# Mutations in a minibinder against a glyoxalase-like protein

The target was a glyoxalase-like domain-containing protein from Pseudonocardiaceae.

Target sequence: MSVPTLGAVVLDCPDPLALSTFYAALLDWPAPEAGDDNSWMSIKGDAGRIDFQQVGNYLPPTWPVGDRPQMFHLDLAVADLPAAAERAVGLGAKLLDDSADTFWVYADPAGHPFCLCAC

Starting binder sequence: SSSKFLAVAFRLKKPEKNAQLNVQFFRLRDKDGKYLQVMAANLYRKPPGAKVPDLEESFSMKAPAESLIEEFIEAGLEKALEAFEEFLRRN

The predicted pose of the binder on its target:
Amino acid sequence: MSVPTLGAVVLDCPDPLALSTFYAALLDWPAPEAGDDNSWMSIKGDAGRIDFQQVGNYLPPTWPVGDRPQMFHLDLAVADLPAAAERAVGLGAKLLDDSADTFWVYADPAGHPFCLCAC
Amino acid sequence: SSSKFLAVAFRLKKPEKNAQLNVQFFRLRDKDGKYLQVMAANLYRKPPGAKVPDLEESFSMKAPAESLIEEFIEAGLEKALEAFEEFLRRN
């Protein structure tokens, strides 16, 4: 039986250490762990695992439209959207869209869009 | 919240071809706030002498959130594996 099981979400990026550090802080997860070197980093929390892969020709996704549309994004549940947003920006995220009442869109330091959601 | 948002992840490596396939299944919120089921497939090749791979090809599949997840995963993996076989034949 070759049915896959849940492993990790993998984010391509230019600097796995920097990006994994951002998400570990954002999610309040333990410090990132390297694979053989820093070209692959992982963070693990109670809710799952996110891996970070260095890519040599990295270009950030475009938002909301453009030549490199995002293929997926993280949707992070928060209790207090304005407070979570302030914290995310303080860690290095950039606001992309706050037009909705219950979710706002940010770019992480590598340019990946993600959502903070008071869902 | 549901851990099924974070995906089934599938990786295949072919070191003799310096190639790798990553397939990820997750949910994406569209611009209207509706969820879609998504598969993203990324095909990588390591250039000669490089330490890390380049992303060379990618594609995605989407389905409504109410679609059966098991059928979507099976269809997505089939397409991704077919694409990877064709990718391996090139270069």

All structures and outcomes described here were predicted by computation, and none was measured in an experiment.

## Trial 1: L6->Y, A9->G and L55->H

Binder L6, in a loop, packed against target L6. Binder A9 in strand 1 grazed target T5, G7 and A8, and the backbone of L55 in strand 4 hydrogen-bonded to target N57. With all three replaced, predicted affinity fell. No reliable binding pose emerged, and the loss could not be assigned to one mutation.

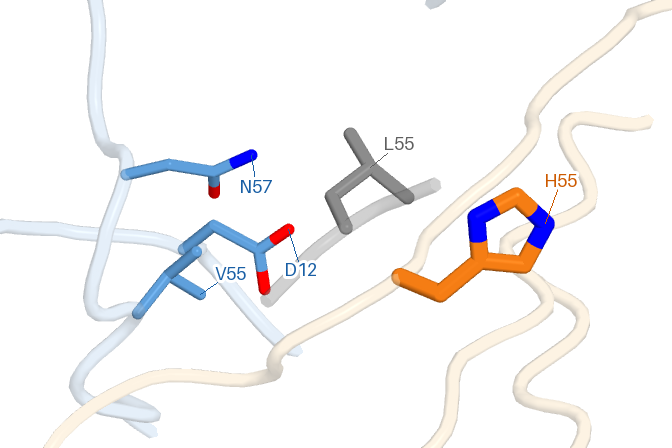
L55->H is overlaid on the parent pose near target D12, V55 and N57, with the old side chain gray, the new one orange and target residues blue. Only one of the repeated predictions is pictured each time, with dashes for its possible hydrogen bonds; only those that persist from model to model count as bonds in the text.

## Trial 2: Q24->N

In binder strand 2, Q24 lay against target V9 and V10 and hydrogen-bonded to the V10 backbone. Shortening it to asparagine was predicted to be damaging. The pose became uncertain, perhaps because the shorter amide could not reach the target backbone in this sequence context.

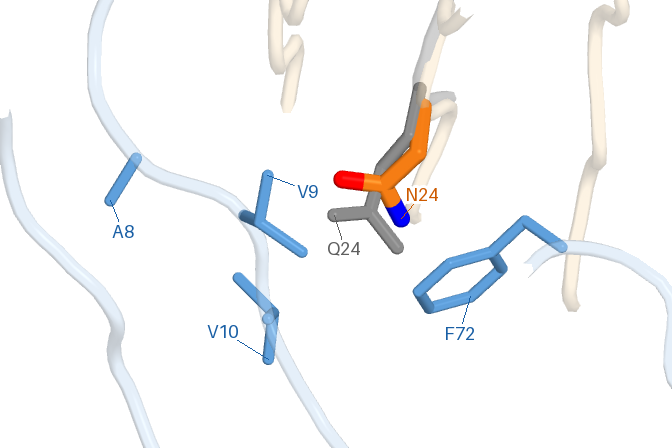
Q24->N is overlaid on the parent pose beside target A8, V9, V10 and F72.

## Trial 3: L6->A, R11->D and F59->Y

Binder L6 touched target L6, and binder F59 in strand 4 brushed target M71. In strand 1, R11 rested on target W40, close to the target's similarly charged R49. The variant came out behind in the prediction and lacked a dependable pose. Any relief of charge repulsion may have been outweighed by lost packing.

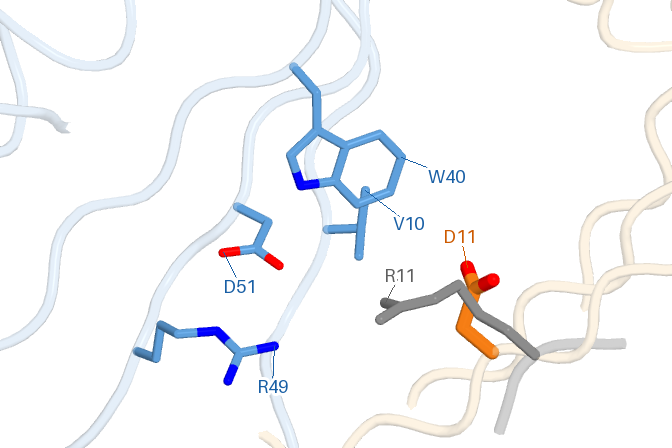
R11->D is shown with target V10, W40, R49 and D51.

## Trial 4: Q24->V

Valine replaced binder Q24, the hydrogen-bond partner of the target V10 backbone. Predicted affinity fell, and the binder could not be placed reliably. Valine's side chain cannot form hydrogen bonds, which probably made it a poor match for exposed backbone.

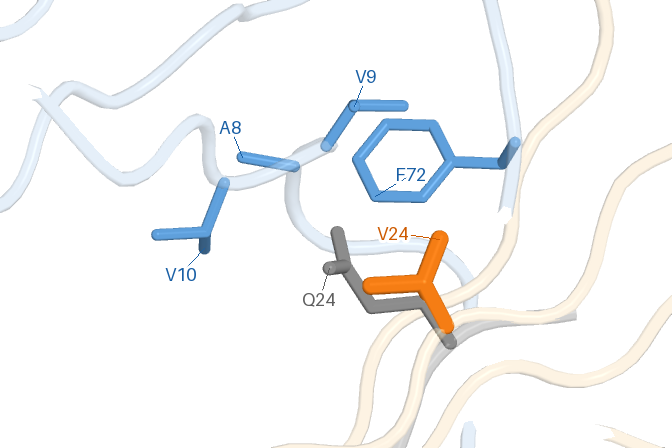
Q24->V is overlaid on the parent pose near target A8, V9, V10 and F72.

## Trial 5: L12->F

Binder L12, in strand 1, had no consistent contact with the target. Phenylalanine was predicted to be tolerated, without a clear gain, so the starting design remained the parent sequence. F12 also stayed off the interface, which likely explained the indifference. Elsewhere, binder F10 took over from L77 in touching target P4.

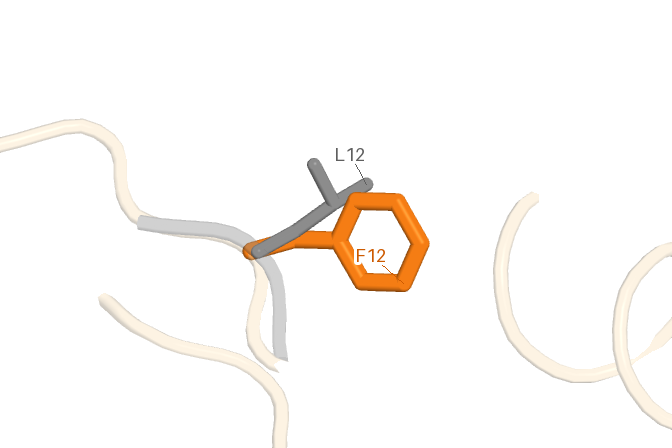
L12->F is shown with no target residue close enough to draw.

## Trial 6: V8->G, R11->I and Q24->N

In binder strand 1, V8 contacted target P4, and R11 lay on target W40 near R49. Binder Q24 engaged target V9 and V10. Predicted affinity rose sharply, and this variant became the parent sequence.

I11 packed against target V10 and W40, and N24 hydrogen-bonded to the backbones of target V10 and M71. G8 only skimmed the target, but its neighbor A9 gained a backbone-to-backbone hydrogen bond with target G7. Binder L28 and S58 lost their packing against target F72 and M71, respectively, and Y44 lost its hydrogen bond to target Q53.

Isoleucine plausibly supplied nonpolar surface without repelling target R49, while glycine may have let the strands approach. No mutation could be credited individually, but Q24->N had been unfavorable alone, so its effect may have depended on its companions.

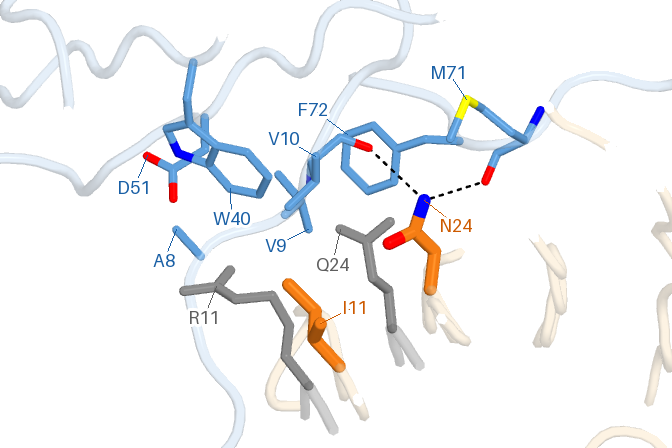
Q24->N and R11->I are shown with target residues including V9, V10, W40 and M71.

## Trial 7: A9->F, Y35->I and D54->E

Binder A9 paired with the backbone of target G7. Y35 in binder strand 3 hydrogen-bonded to target D75, and D54 in strand 4 to the backbone of target N57. The combination came out behind the new parent sequence in the prediction.

F9 paired with target A8 instead and spread over target A8, V9, V10, R49 and D51, while binder A7 and G8 gained backbone hydrogen bonds. I35 scarcely reached target D75, and E54 touched target G56 and N57 without the former hydrogen bond. The altered strand pairing may have cost more than the added contacts returned.

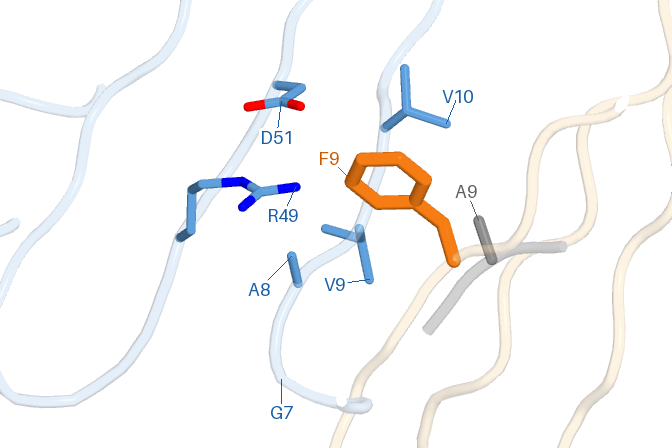
A9->F is shown with target G7 through V10, R49 and D51.

## Trial 8: L6->S

In the parent sequence, the binder's loop residue L6 made only glancing contact with target L6. Serine was predicted to be severely damaging and left no credible pose. So light a contact did not explain a loss of this size.

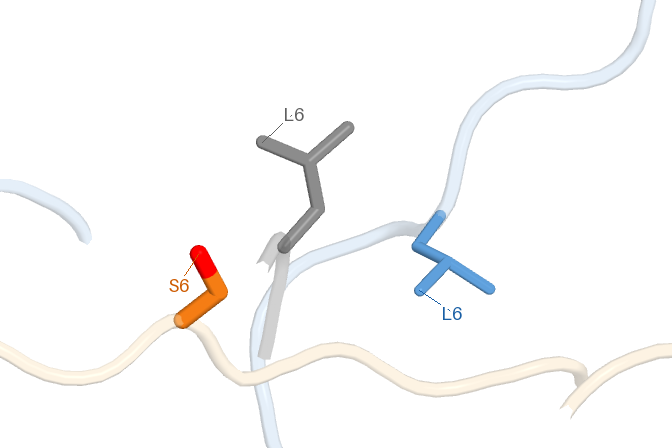
Binder L6->S is overlaid on the parent pose beside target L6.

## Trial 9: Q20->E

Binder Q20, in strand 2, formed a hydrogen bond with target Q53. With glutamate, predicted affinity fell steeply and the pose was unresolved. Glutamate has a similar shape but is charged and lacks the amide's hydrogen-bond donor, and either difference could have been responsible.

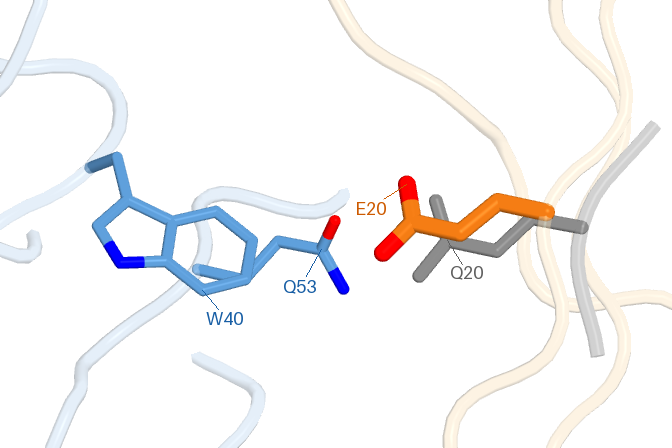
Q20->E is shown with target W40 and Q53.

## Trial 10: A9->M, R27->A and Y44->R

Binder A9 paired with target G7, and R27 in strand 2 grazed target H73. Y44 in binder strand 3 both packed against and hydrogen-bonded to target D12. The variant came out far behind in the prediction, with no reliable pose. Crowding at position 9 and loss of the tyrosine ring were both plausible causes.

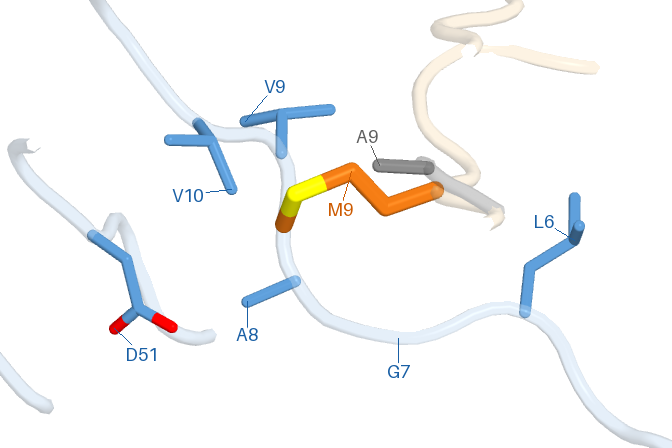
A9->M is overlaid on the parent pose near target L6 through V10 and D51.

## Trial 11: G8->N

Binder G8 lightly touched target L6, G7 and V9. Introducing asparagine caused a large fall in predicted affinity. N8 packed against target L6, and binder A9 switched its backbone partner from target G7 to A8. Binder A7 also gained contact with target V9, and Y44 regained its bond to target Q53. The added side chain probably forced a less favorable strand alignment.

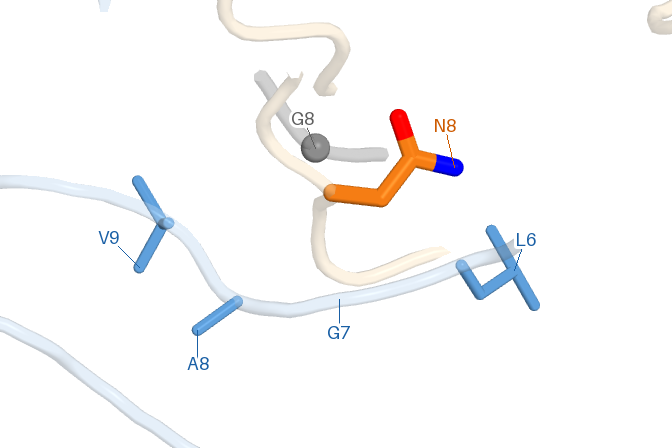
G8->N is shown with target L6, G7, A8 and V9.

## Trial 12: V52->Q

V52, in the binder loop before strand 4, rested against target Q54. Glutamine was predicted to be highly damaging, and no trustworthy pose was obtained. A longer, polar side chain may have unsettled the adjoining binder segment, which hydrogen-bonded to target G56 and N57.

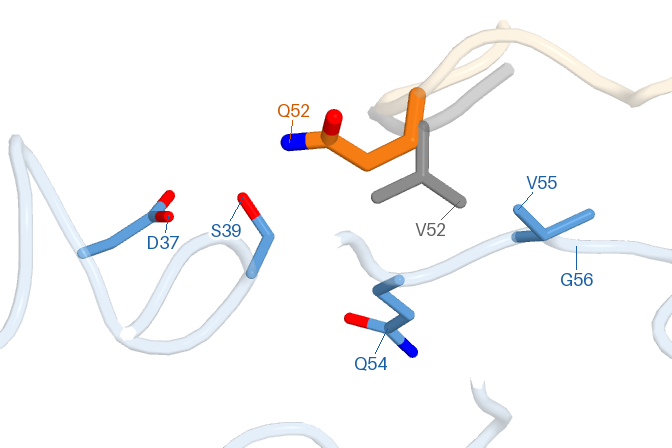
V52->Q is overlaid on the parent pose near target S39, Q54, V55 and G56.

## Trial 13: Y35->I

Binder Y35 lay against target D75 and hydrogen-bonded to it. Isoleucine alone was predicted to be advantageous and was carried into the parent sequence.

I35 hardly touched target D75. Binder R29 in strand 2, however, gained packing against target D75 and C115 and a hydrogen bond from its backbone to target H73. Removing the ring may have let this arginine settle closer to its salt-bridge partner, target D75.

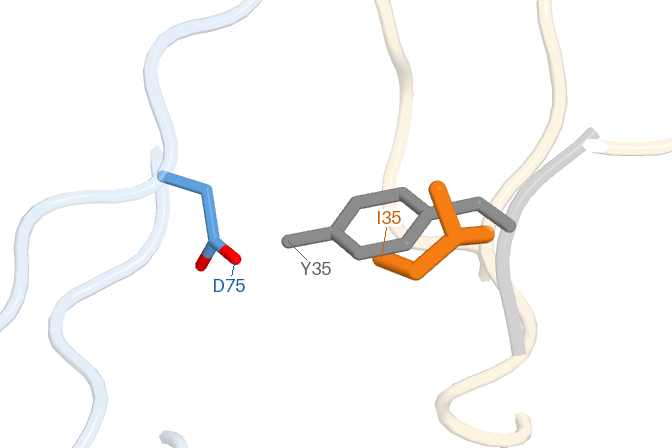
Y35->I is shown with target D75.

## Trial 14: A9->F

Binder A9 paired with target G7 and now also packed against target V9. Predicted affinity fell with phenylalanine as the only mutation. As in trial 7, F9 paired with target A8 and covered target A8, V9, V10 and R49. Binder I11 lost contact with target V10, and binder F25 with target L6, suggesting that the ring was accommodated at the expense of nearby packing.

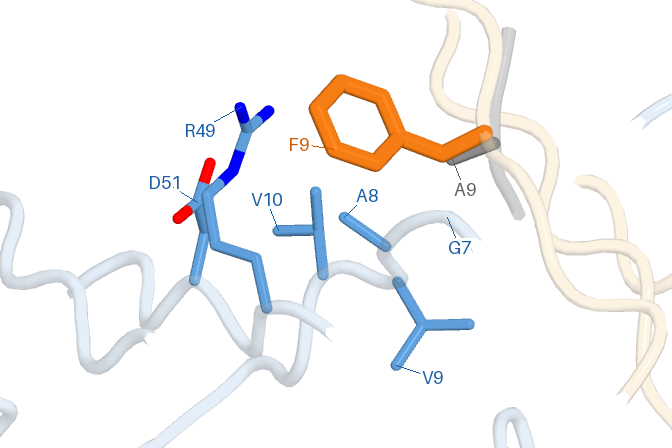
A9->F is shown beside target G7 through V10, R49 and D51.

## Trial 15: G8->I, N24->V and R29->M

Binder G8 skimmed target L6, G7 and V9, and N24 bonded to the backbones of target V10 and M71. Binder R29 formed the salt bridge with target D75 and contacted target H73, F103 and C115. The prediction put this variant far behind, without a dependable pose. The nonpolar replacements could supply neither the side-chain hydrogen bonds nor the charge, and I8 may have crowded the strand pairing.

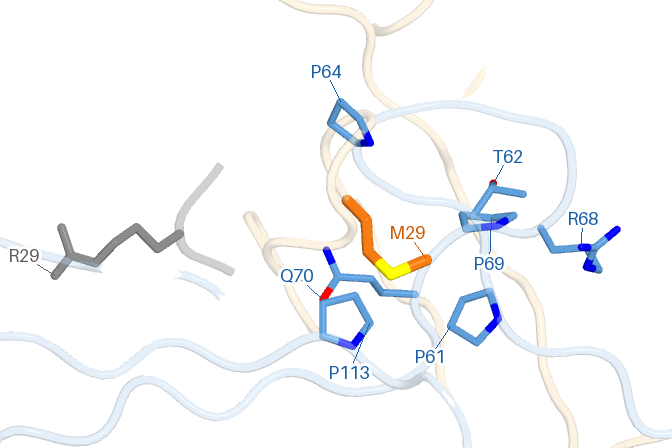
R29->M is overlaid on the parent pose with target residues including P64, R68 and Q70.

## Trial 16: R29->K, K31->W and Y44->K

Binder R29 paired with target D75, K31 in a binder loop lay against target W63 and P64, and Y44 bonded to target D12. Together the mutations were predicted to be very damaging, and the binder's placement was uncertain. Lysine might have reproduced neither arginine's broad hydrogen bonding nor tyrosine's packing, although the bulk of W31 could also have contributed.

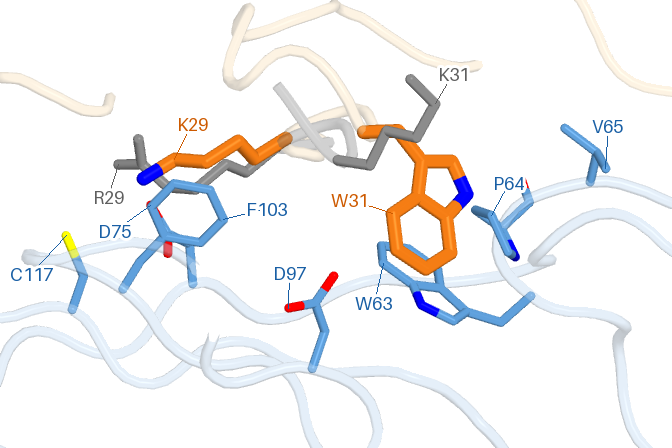
R29->K and K31->W are overlaid on the parent pose near target W63, P64, D75 and F103.

## Trial 17: G8->L, A9->S and K51->S

Binder G8 and A9 lay alongside target G7 and V9, whereas the binder's loop residue K51 had no persistent target contact. Predicted affinity fell markedly, and no convincing pose remained. Bulk at position 8 was a likely cause, given the result for G8->N, but this trial did not isolate it.

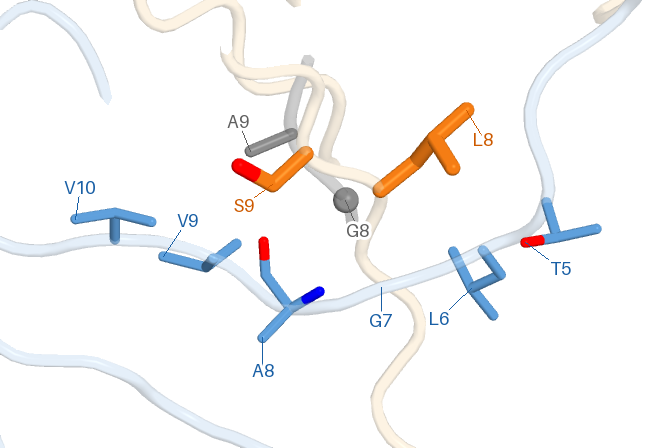
A9->S and G8->L are shown with target T5 through V10.

## Trial 18: F5->L, L28->Y and K31->L

Binder F5, in a loop, made no stable target contact. L28 in strand 2 touched target Q70 and H73, and K31 touched target W63 and P64. The variant came out about level in the prediction, and the parent sequence was kept.

L5 reached target D75, Y28 retained target H73, and L31 added target D97 to the earlier contacts. Binder F26 picked up target Q70, while R29 lost its contacts with target H73 and C115. These gains and losses may have offset one another.

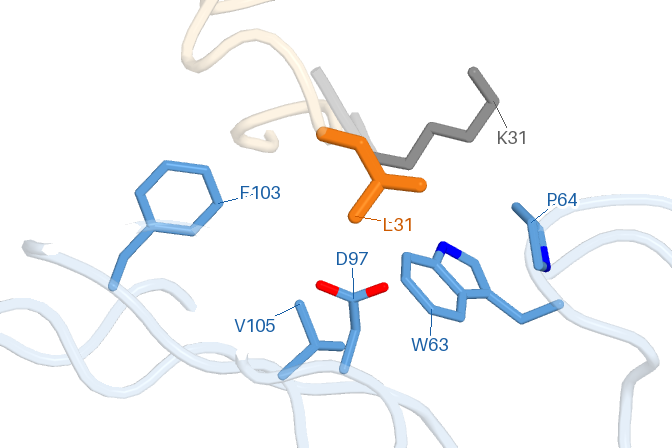
K31->L is shown with target W63, P64, D97, F103 and V105.

## Trial 19: A7->Y

A7, in the binder loop before strand 1, made marginal contact with target V9 and F72. Tyrosine was predicted to be strongly damaging. Y7 packed against target V9, which did not account for the loss, though a large ring may have fitted poorly beside the paired strands.

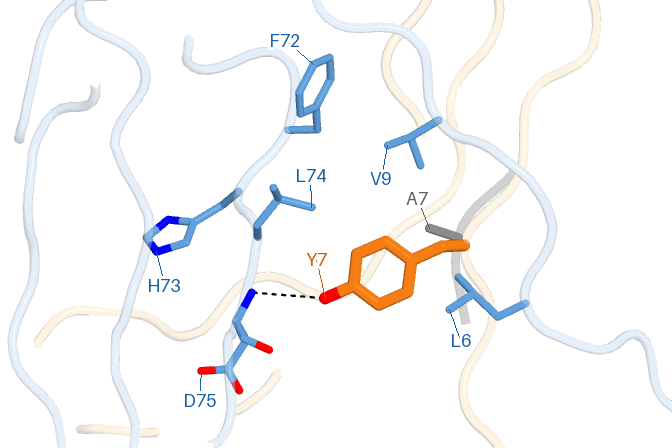
A7->Y is shown with target L6, V9 and F72 through D75.

## The final design and the target's preferences

The best design came from trial 13 and carried V8->G, R11->I, Q24->N and Y35->I. It came out far ahead of the start in the prediction, with a confidently modelled interface.

Final binder sequence: SSSKFLAGAFILKKPEKNAQLNVNFFRLRDKDGKILQVMAANLYRKPPGAKVPDLEESFSMKAPAESLIEEFIEAGLEKALEAFEEFLRRN

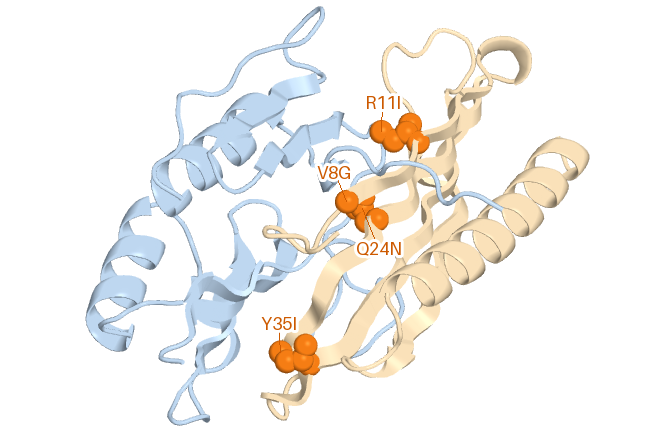
The final complex is shown with the target pale blue, the binder pale orange and side chains that differ from the start as orange spheres.

The predictions favored small residues at binder positions 7 to 9 (alanine, glycine and alanine), where the binder backbone paired with target G7. In combination with G8, they favored nonpolar I11 against target V10 and W40, and the short amide of N24 between the backbones of target V10 and M71. At target D75, the preferred arrangement was a salt bridge from binder R29, with isoleucine rather than tyrosine at position 35.

The modelled interface also relied on neutral Q20 at target Q53 and compact V52 at target Q54. It retained binder Y44 at target D12 and hydrogen bonds from binder residues 53 to 55 to target G56 and N57. Nonpolar binder F26, L28 and A40 covered target Q70 through H73, while binder F25, I73 and L77 met target L6, V3 and P4, respectively.

The predictions argued against larger side chains at binder positions 7 to 9, serine at 6, glutamate at 20, valine at 24 and glutamine at 52. Added contacts did not raise predicted affinity when they shifted the backbone pairing of position 9 away from target G7.